User: The target is a eukaryotic D-lactate dehydratase, and the site mixes exposed greasy side chains with charged groups and open backbone. How can a 70-residue minibinder cover the first while satisfying the rest?

Target sequence: MTDKPVPRKVALAVTSYFGPFYDDGSKTGLFWSEAAHPFDVFTKAGFEVDLVSETGTVGLDEHSTKEPFLAKEDIEAFEDKSSGINAQLKSVKKASDLNPSDYGIFFAAGGHGVLFDFPNATNLLELASQIYDNGGIVSAVCHGPAIFENLKDKKTGEHLGKGKTLTGFTNLGEEQIGVVAAVKKYNLKFNQTVFEEIGATWSPPPSPFEVYSVVDGRIATGSNPASAADTANSAIKAFNSLSV

Starting binder: MSKVDRIAEAIVKELKAAKKDDGDDDDDDDDDDSDNFLIFLFLYRYYAYGEISGREMDEIFEKAKKLLKR

Advisor: It starts by laying its second helix across the target's H63, P68, F69, I177 and F209, while its third meets the target's E175, Q176 and the loop around P208. All structures and outcomes here are computed from a model, not measured. Each mutant is compared with the baseline, the best binder so far.

User: Is binding impaired by changing the binder's F to Y at position 37 and L to K at position 41?

Advisor: No, it's predicted to be preserved, and the baseline stays. Both positions lie in the second helix. Y37 keeps the contact with the target's H63 and adds F69. K41 lies against the target's P68 and F69 as leucine does, probably through its carbon stem.

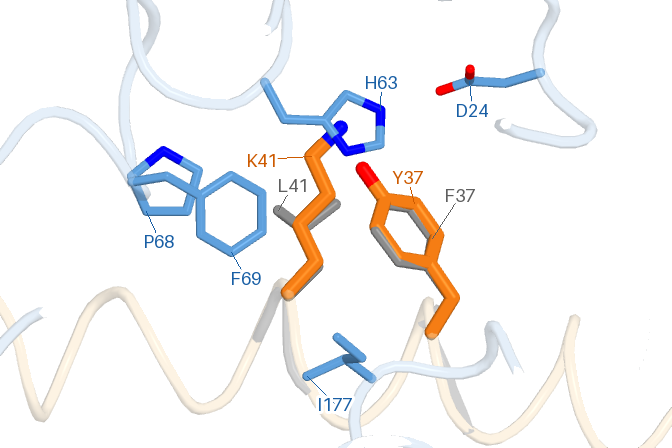
F to Y at 37 and L to K at 41 near the target's H63, P68 and F69, with old side chains gray, new ones orange and target residues blue. These views use one predicted model apiece and draw its polar contacts as dashes; the text goes by what most predictions agree on, which may be fewer bonds.

User: Does S to G at position 34, with F to Y at 37, bind more tightly or more loosely?

Advisor: Neither; it's predicted to bind about as well. Position 34 has no lasting target contact either way, and tyrosine rests on the target's H63 just as phenylalanine does.

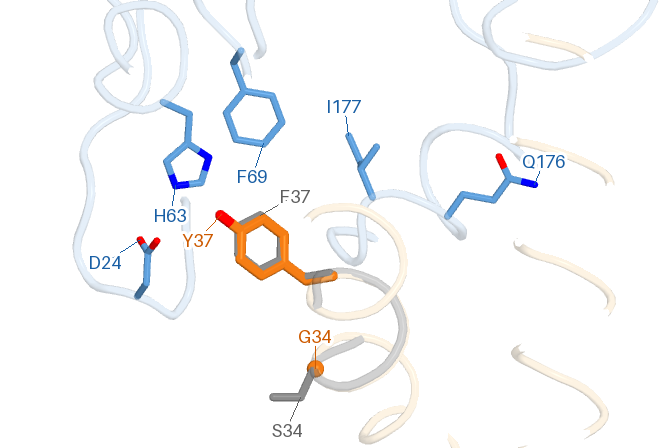
S to G at 34 and F to Y at 37, with the target's H63, F69 and I177.

User: How would you describe the impact of D to M at position 33 and R to K at 45?

Advisor: Strongly negative, most likely, and the mutant cannot be placed reliably on the target. The binder's D33 sits against the target's G178 and hydrogen-bonds to the A181 backbone, which methionine's side chain is poorly suited to do. R45 only grazes the target's E67 and P68, so I suspect position 33, though both changed.

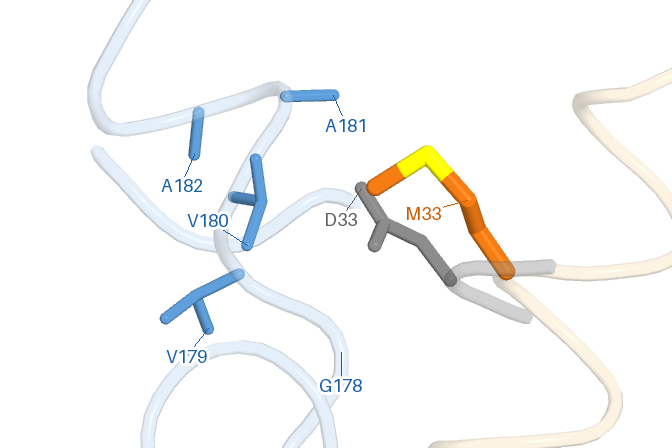
D to M at 33 beside the target's G178 through A182.

User: Is A to Q at position 48, with M to F at 57, better, worse or a tie?

Advisor: Better, by prediction, and this mutant becomes the baseline. Alanine hardly reaches the target's P68, whereas the longer Q48 hydrogen-bonds to its backbone. In the third helix, F57 trades methionine's contact with the target's F209 for one with Q176. The binder's Y47 also gains a bond to the target's E210 backbone, though Y44 leaves the target's F69. Either change could account for the gain.

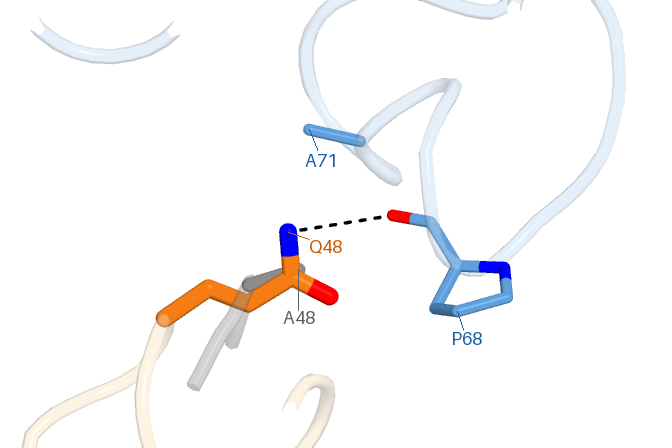
A to Q at 48 beside the target's P68 and A71.

User: What happens to binding with F to Y at position 37 and R to K at 45?

Advisor: It likely stays put. In this baseline, ring 37 touches the target's H63, F69 and I177; tyrosine keeps these and hydrogen-bonds to H63, with no evident benefit. K45 loses a faint contact with the target's P68. That tolerance points further toward position 33 as the cause of the earlier drop.

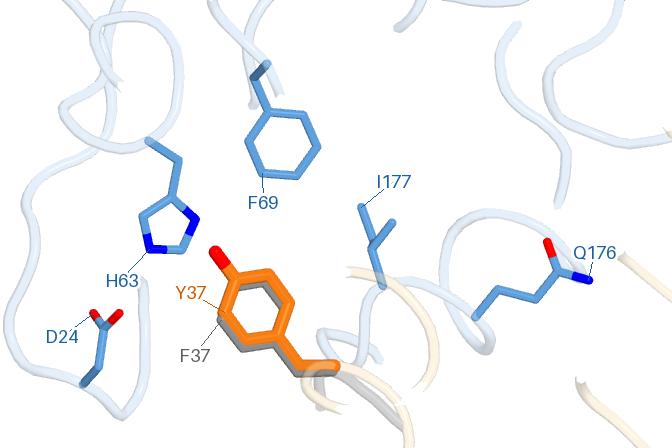
F to Y at 37 among the target's H63, F69 and I177.

User: Which direction does affinity move with F to L at position 40 and F to W at 57?

Advisor: Sharply downward, in the prediction. L40 still touches the target's F69, Q176, I177 and F209, but may fill that hollow less fully. W57 hydrogen-bonds to the target's Q176 and presses on F209. Meanwhile the binder's Y47 and Y49 lose their bonds to the target backbone, suggesting that a smaller core residue, a bulkier neighbour or both shift the fit.

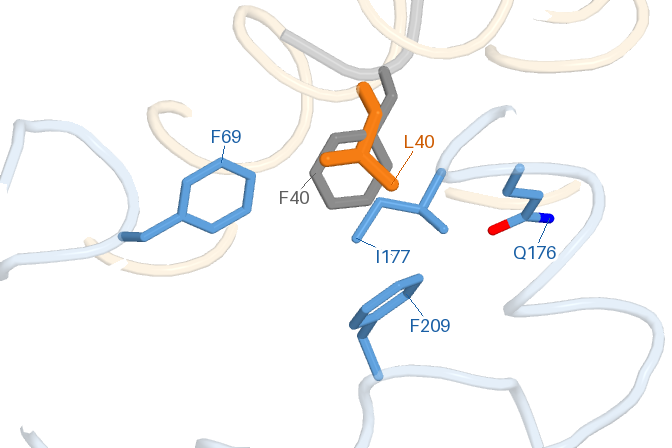
F to L at 40 among the target's F69, Q176, I177 and F209.

User: Is binding impaired by D to E at position 22, S to G at 34 and F to Y at 37?

Advisor: No, it's expected to hold. Positions 22 and 34 stay clear of the target, and Y37 again bonds to the target's H63. The binder's R45 gains a salt bridge to the target's E67, perhaps too exposed to water to add much.

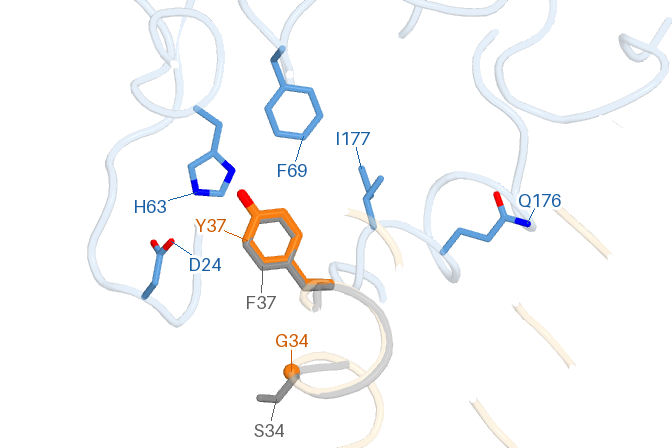
S to G at 34 and F to Y at 37, shown with the target's D24, H63 and F69.

User: Is binding tighter or looser with F to L at position 37, L to I at 41 and R to A at 55?

Advisor: About the same, as modelled. L37 keeps the target's I177 but lets go of H63 and F69, so a ring seems dispensable there. I41 covers the target's P68 and F69 like leucine, and the arginine removed at 55 only brushes the target's S207 and E210.

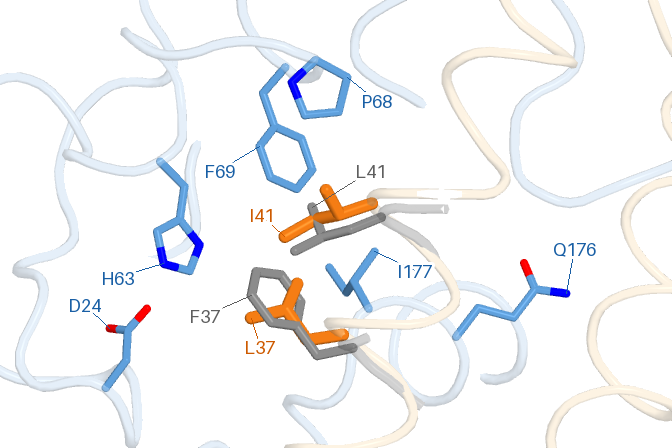
F to L at 37 and L to I at 41, with the target's P68, F69 and I177.

User: What is the impact of Y to V at position 47 and Y to R at 49?

Advisor: Negative, most likely. The binder's Y47 rests on the target's F209 and hydrogen-bonds to the backbone of F209 and E210. Y49 lies along the target's K72 and bonds to its backbone. Neither replacement holds a contact. Valine is probably too short, and arginine's charge may be unwelcome beside a lysine, but their effects can't be separated.

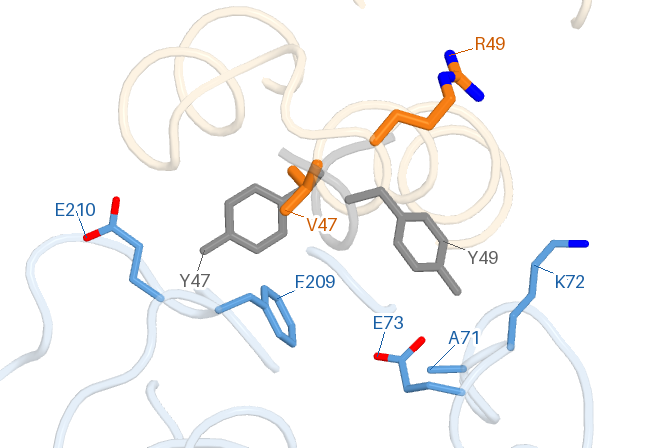
Y to V at 47 and Y to R at 49, with the target's K72, F209 and E210.

User: On the current baseline, is F to Y at position 37 with L to K at 41 better, worse or a tie?

Advisor: A predicted tie. Y37 adds its bond to the target's H63, while K41 keeps the target's P68 and loses F69. Position 41 seems exposed enough to accept a charge.

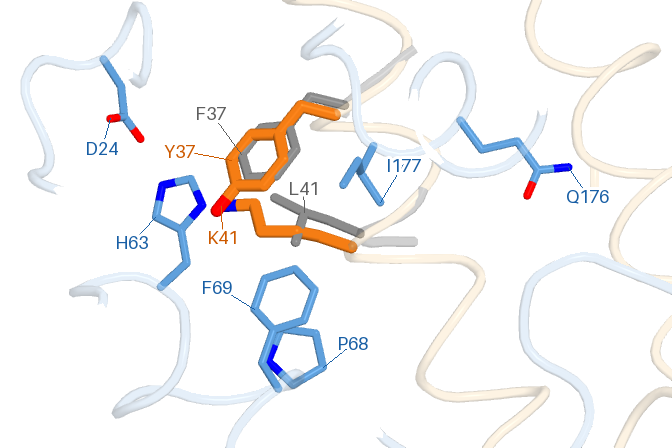
F to Y at 37 and L to K at 41, with the target's H63, P68 and F69.

User: What happens with F to T at position 37 and G to R at 54?

Advisor: Binding likely falls a long way. T37 gives up the ring's packing for a hydrogen bond to the target's I177 backbone. Glycine 54 merely skims the target's S207 and E210, whereas arginine presses on both and on P206, and the binder's F57 leaves the target's Q176. Lost greasy contact or a third helix wedged outward could explain it.

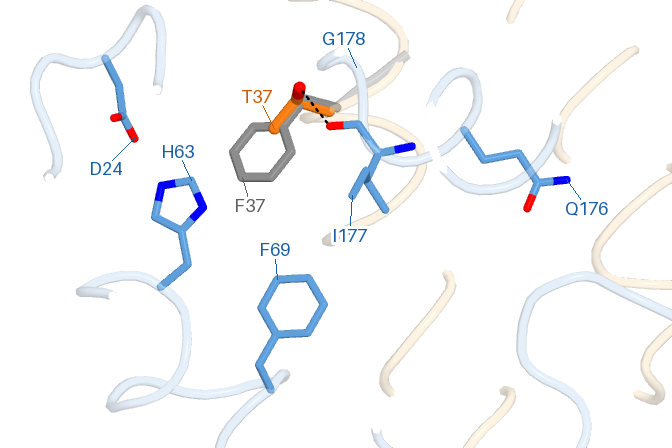
F to T at 37 near the target's H63, F69 and I177.

User: Which way does affinity move with D to L at position 33, F to I at 40 and Y to K at 44?

Advisor: Far downward, by prediction, with no dependable bound arrangement. The changes remove the aspartate that bonds to the target's A181 backbone, the ring among its F69, Q176, I177 and F209, and the tyrosine covering its P68 and F209. Any of these could matter, and removing a like charge near the target's D23 doesn't compensate.

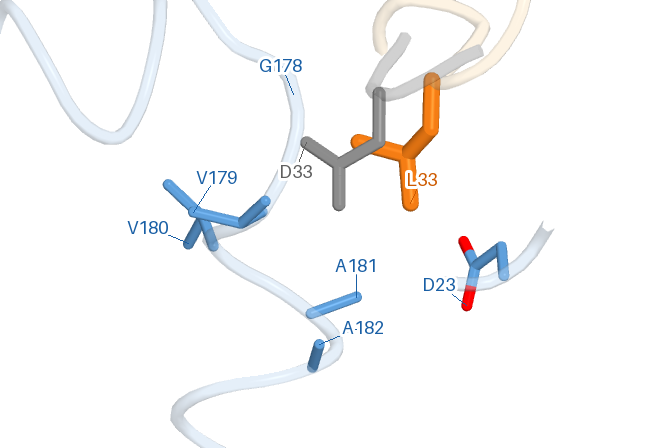
D to L at 33, laid onto the earlier design's pose, with the target's D23, G178 and A181.

User: Is binding impaired by Y to R at position 47, Y to W at 49 and G to T at 54?

Advisor: Yes, severely, according to the model. R47 keeps a bond to the target's F209 backbone but loses the ring packing, and W49 scarcely reaches the target's K72. T54 gains a hydrogen bond and packing with the target's E210, yet the binder's F57 again leaves the target's Q176. Both replacements of G54 share that loss, which suggests crowding, though neither comes alone.

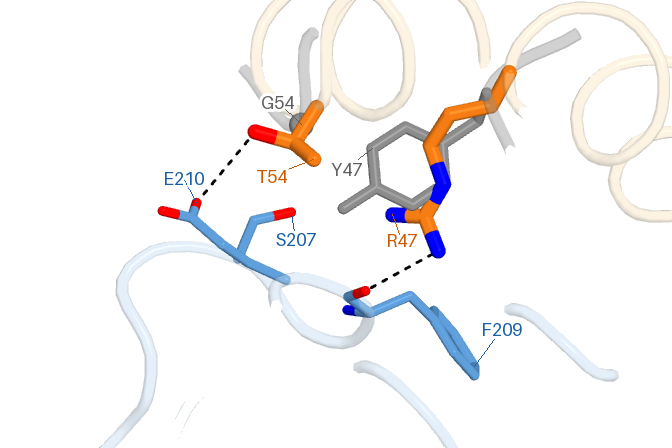
Y to R at 47 and G to T at 54, with the target's S207, F209 and E210.

User: Does R to M at position 45, with F to Y at 57, bind more tightly or more loosely?

Advisor: Much more loosely, as predicted. M45 settles on the target's P68, while Y57 hydrogen-bonds to the target's Q176 and touches F209. The binder's F40 loses the target's Q176, and Y47 its bond to the target's E210. Tryptophan at 57 forms a similar bond in another weakened mutant, so a larger, more polar ring may fit poorly here, though M45 isn't ruled out.

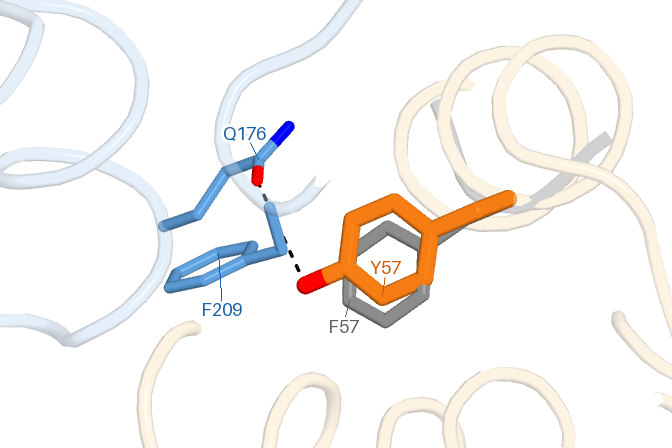
F to Y at 57 with the target's Q176 and F209.

User: How would you describe F to Y at position 37 with Y to M at 44?

Advisor: Negative for binding, most likely. Y37 keeps the ring's contacts, but M44 touches only the target's P68, losing F209, and the binder's Y47 and Y49 each give up a bond to the target backbone. Since Y37 is tolerated elsewhere, position 44 is the likely cause; its broad ring appears to bridge the two target loops.

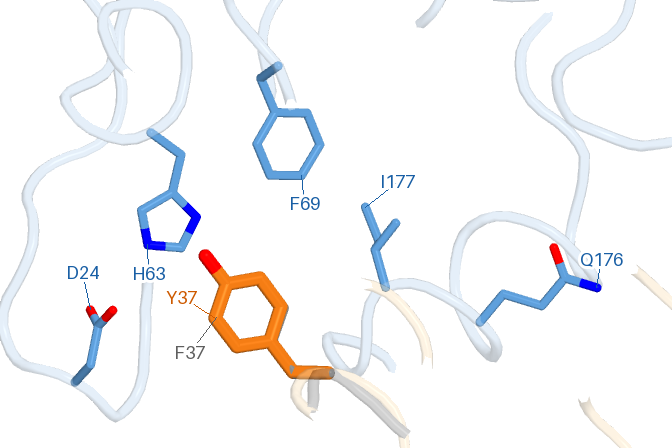
F to Y at 37, with the target's H63, F69 and I177.

User: Better, worse or a tie for L to V at position 15, D to E at 32 and F to Y at 37?

Advisor: Better, in the prediction, so this becomes the baseline. The contacts don't explain why. Positions 15 and 32 have no steady target partner, Y37 touches the same residues as phenylalanine, and the binder's K65 even loses its salt bridge to the target's E175. An effect on the binder's own fold is possible.

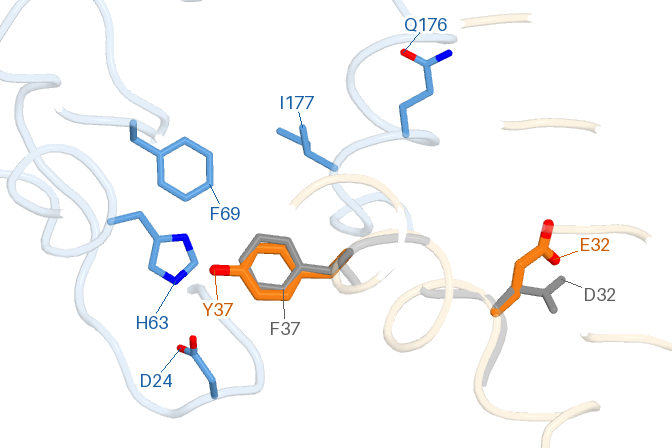
D to E at 32 and F to Y at 37, with the target's H63, F69 and I177.

User: What happens with S to G at position 34 and L to K at 41?

Advisor: Binding likely stays level. G34 remains off the interface, and K41 keeps the target's P68 but not F69. The binder's R45 pairs with the target's E67 while Y37 slips off the target's I177, to no net effect.

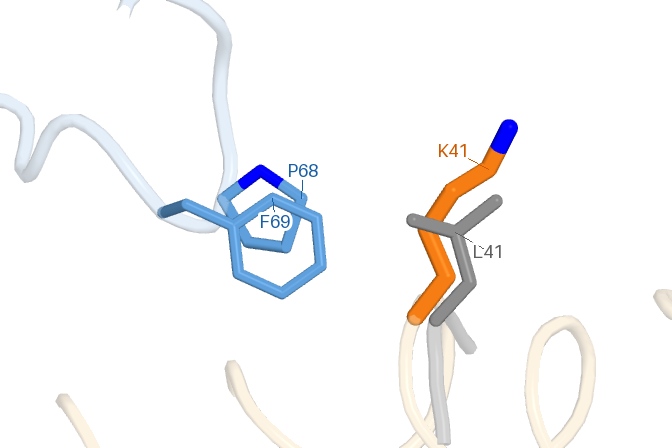
L to K at 41 beside the target's P68 and F69.

User: Where does affinity go with E to K at position 9, E to D at 14 and S to N at 53?

Advisor: Nowhere; it's expected to stay put. Positions 9 and 14 in the first helix and 53 in a loop have no steady target contact, so even a charge reversal passes. The binder's Y37 bonds to the target's H63, again without evident gain.

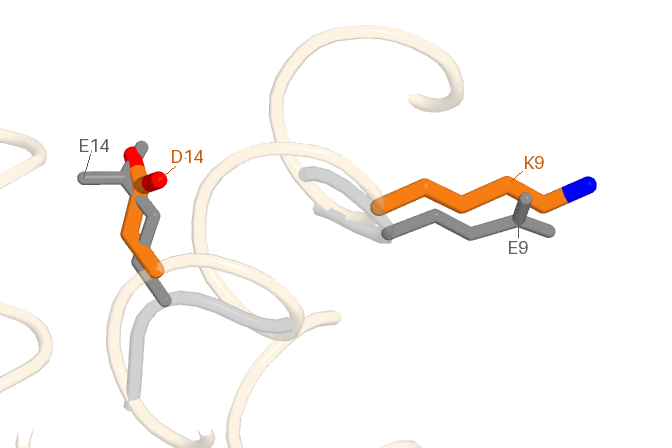
E to K at 9 and E to D at 14, with no target residue close enough to draw.

User: Which design comes out best, and what does this target want?

Advisor: The best carries L to V at 15, D to E at 32, F to Y at 37, A to Q at 48 and M to F at 57. It has a confidently modelled interface and is predicted to bind better than the start.

Final binder: MSKVDRIAEAIVKEVKAAKKDDGDDDDDDDDEDSDNYLIFLFLYRYYQYGEISGREFDEIFEKAKKLLKR

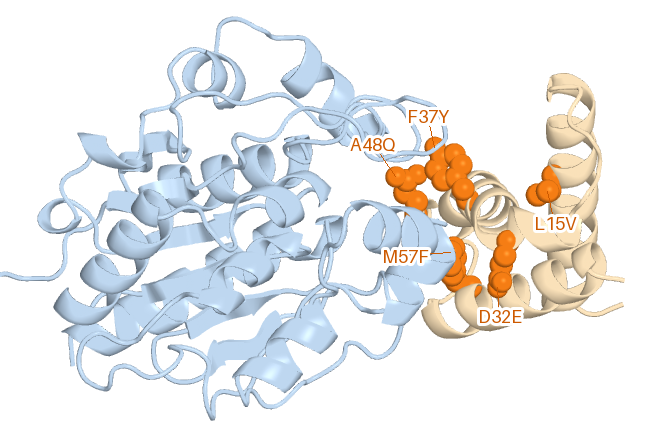
The whole final complex, target pale blue and binder pale orange, with side chains that differ from the start as orange spheres.

The predictions favor an aromatic core: the binder's F40 among the target's F69, Q176, I177 and F209, Y44 across the target's P68 and F209, and F57 and F61 against the target's Q176. Around it, they favor side chains that hydrogen-bond to target backbone: D33 to A181, Y47 to F209, Q48 to P68 and Y49 to K72. Position 37 accepts F, Y or L, and 41 accepts L, I or K.

They argue against greasy replacements at 33, non-aromatic residues at 40, 44 or 47, growth at 54, and Y or W at 57, though these lessons come from combined changes. Extra hydrogen bonds or salt bridges to the target's side chains bring little predicted reward, especially when the core packing is disturbed.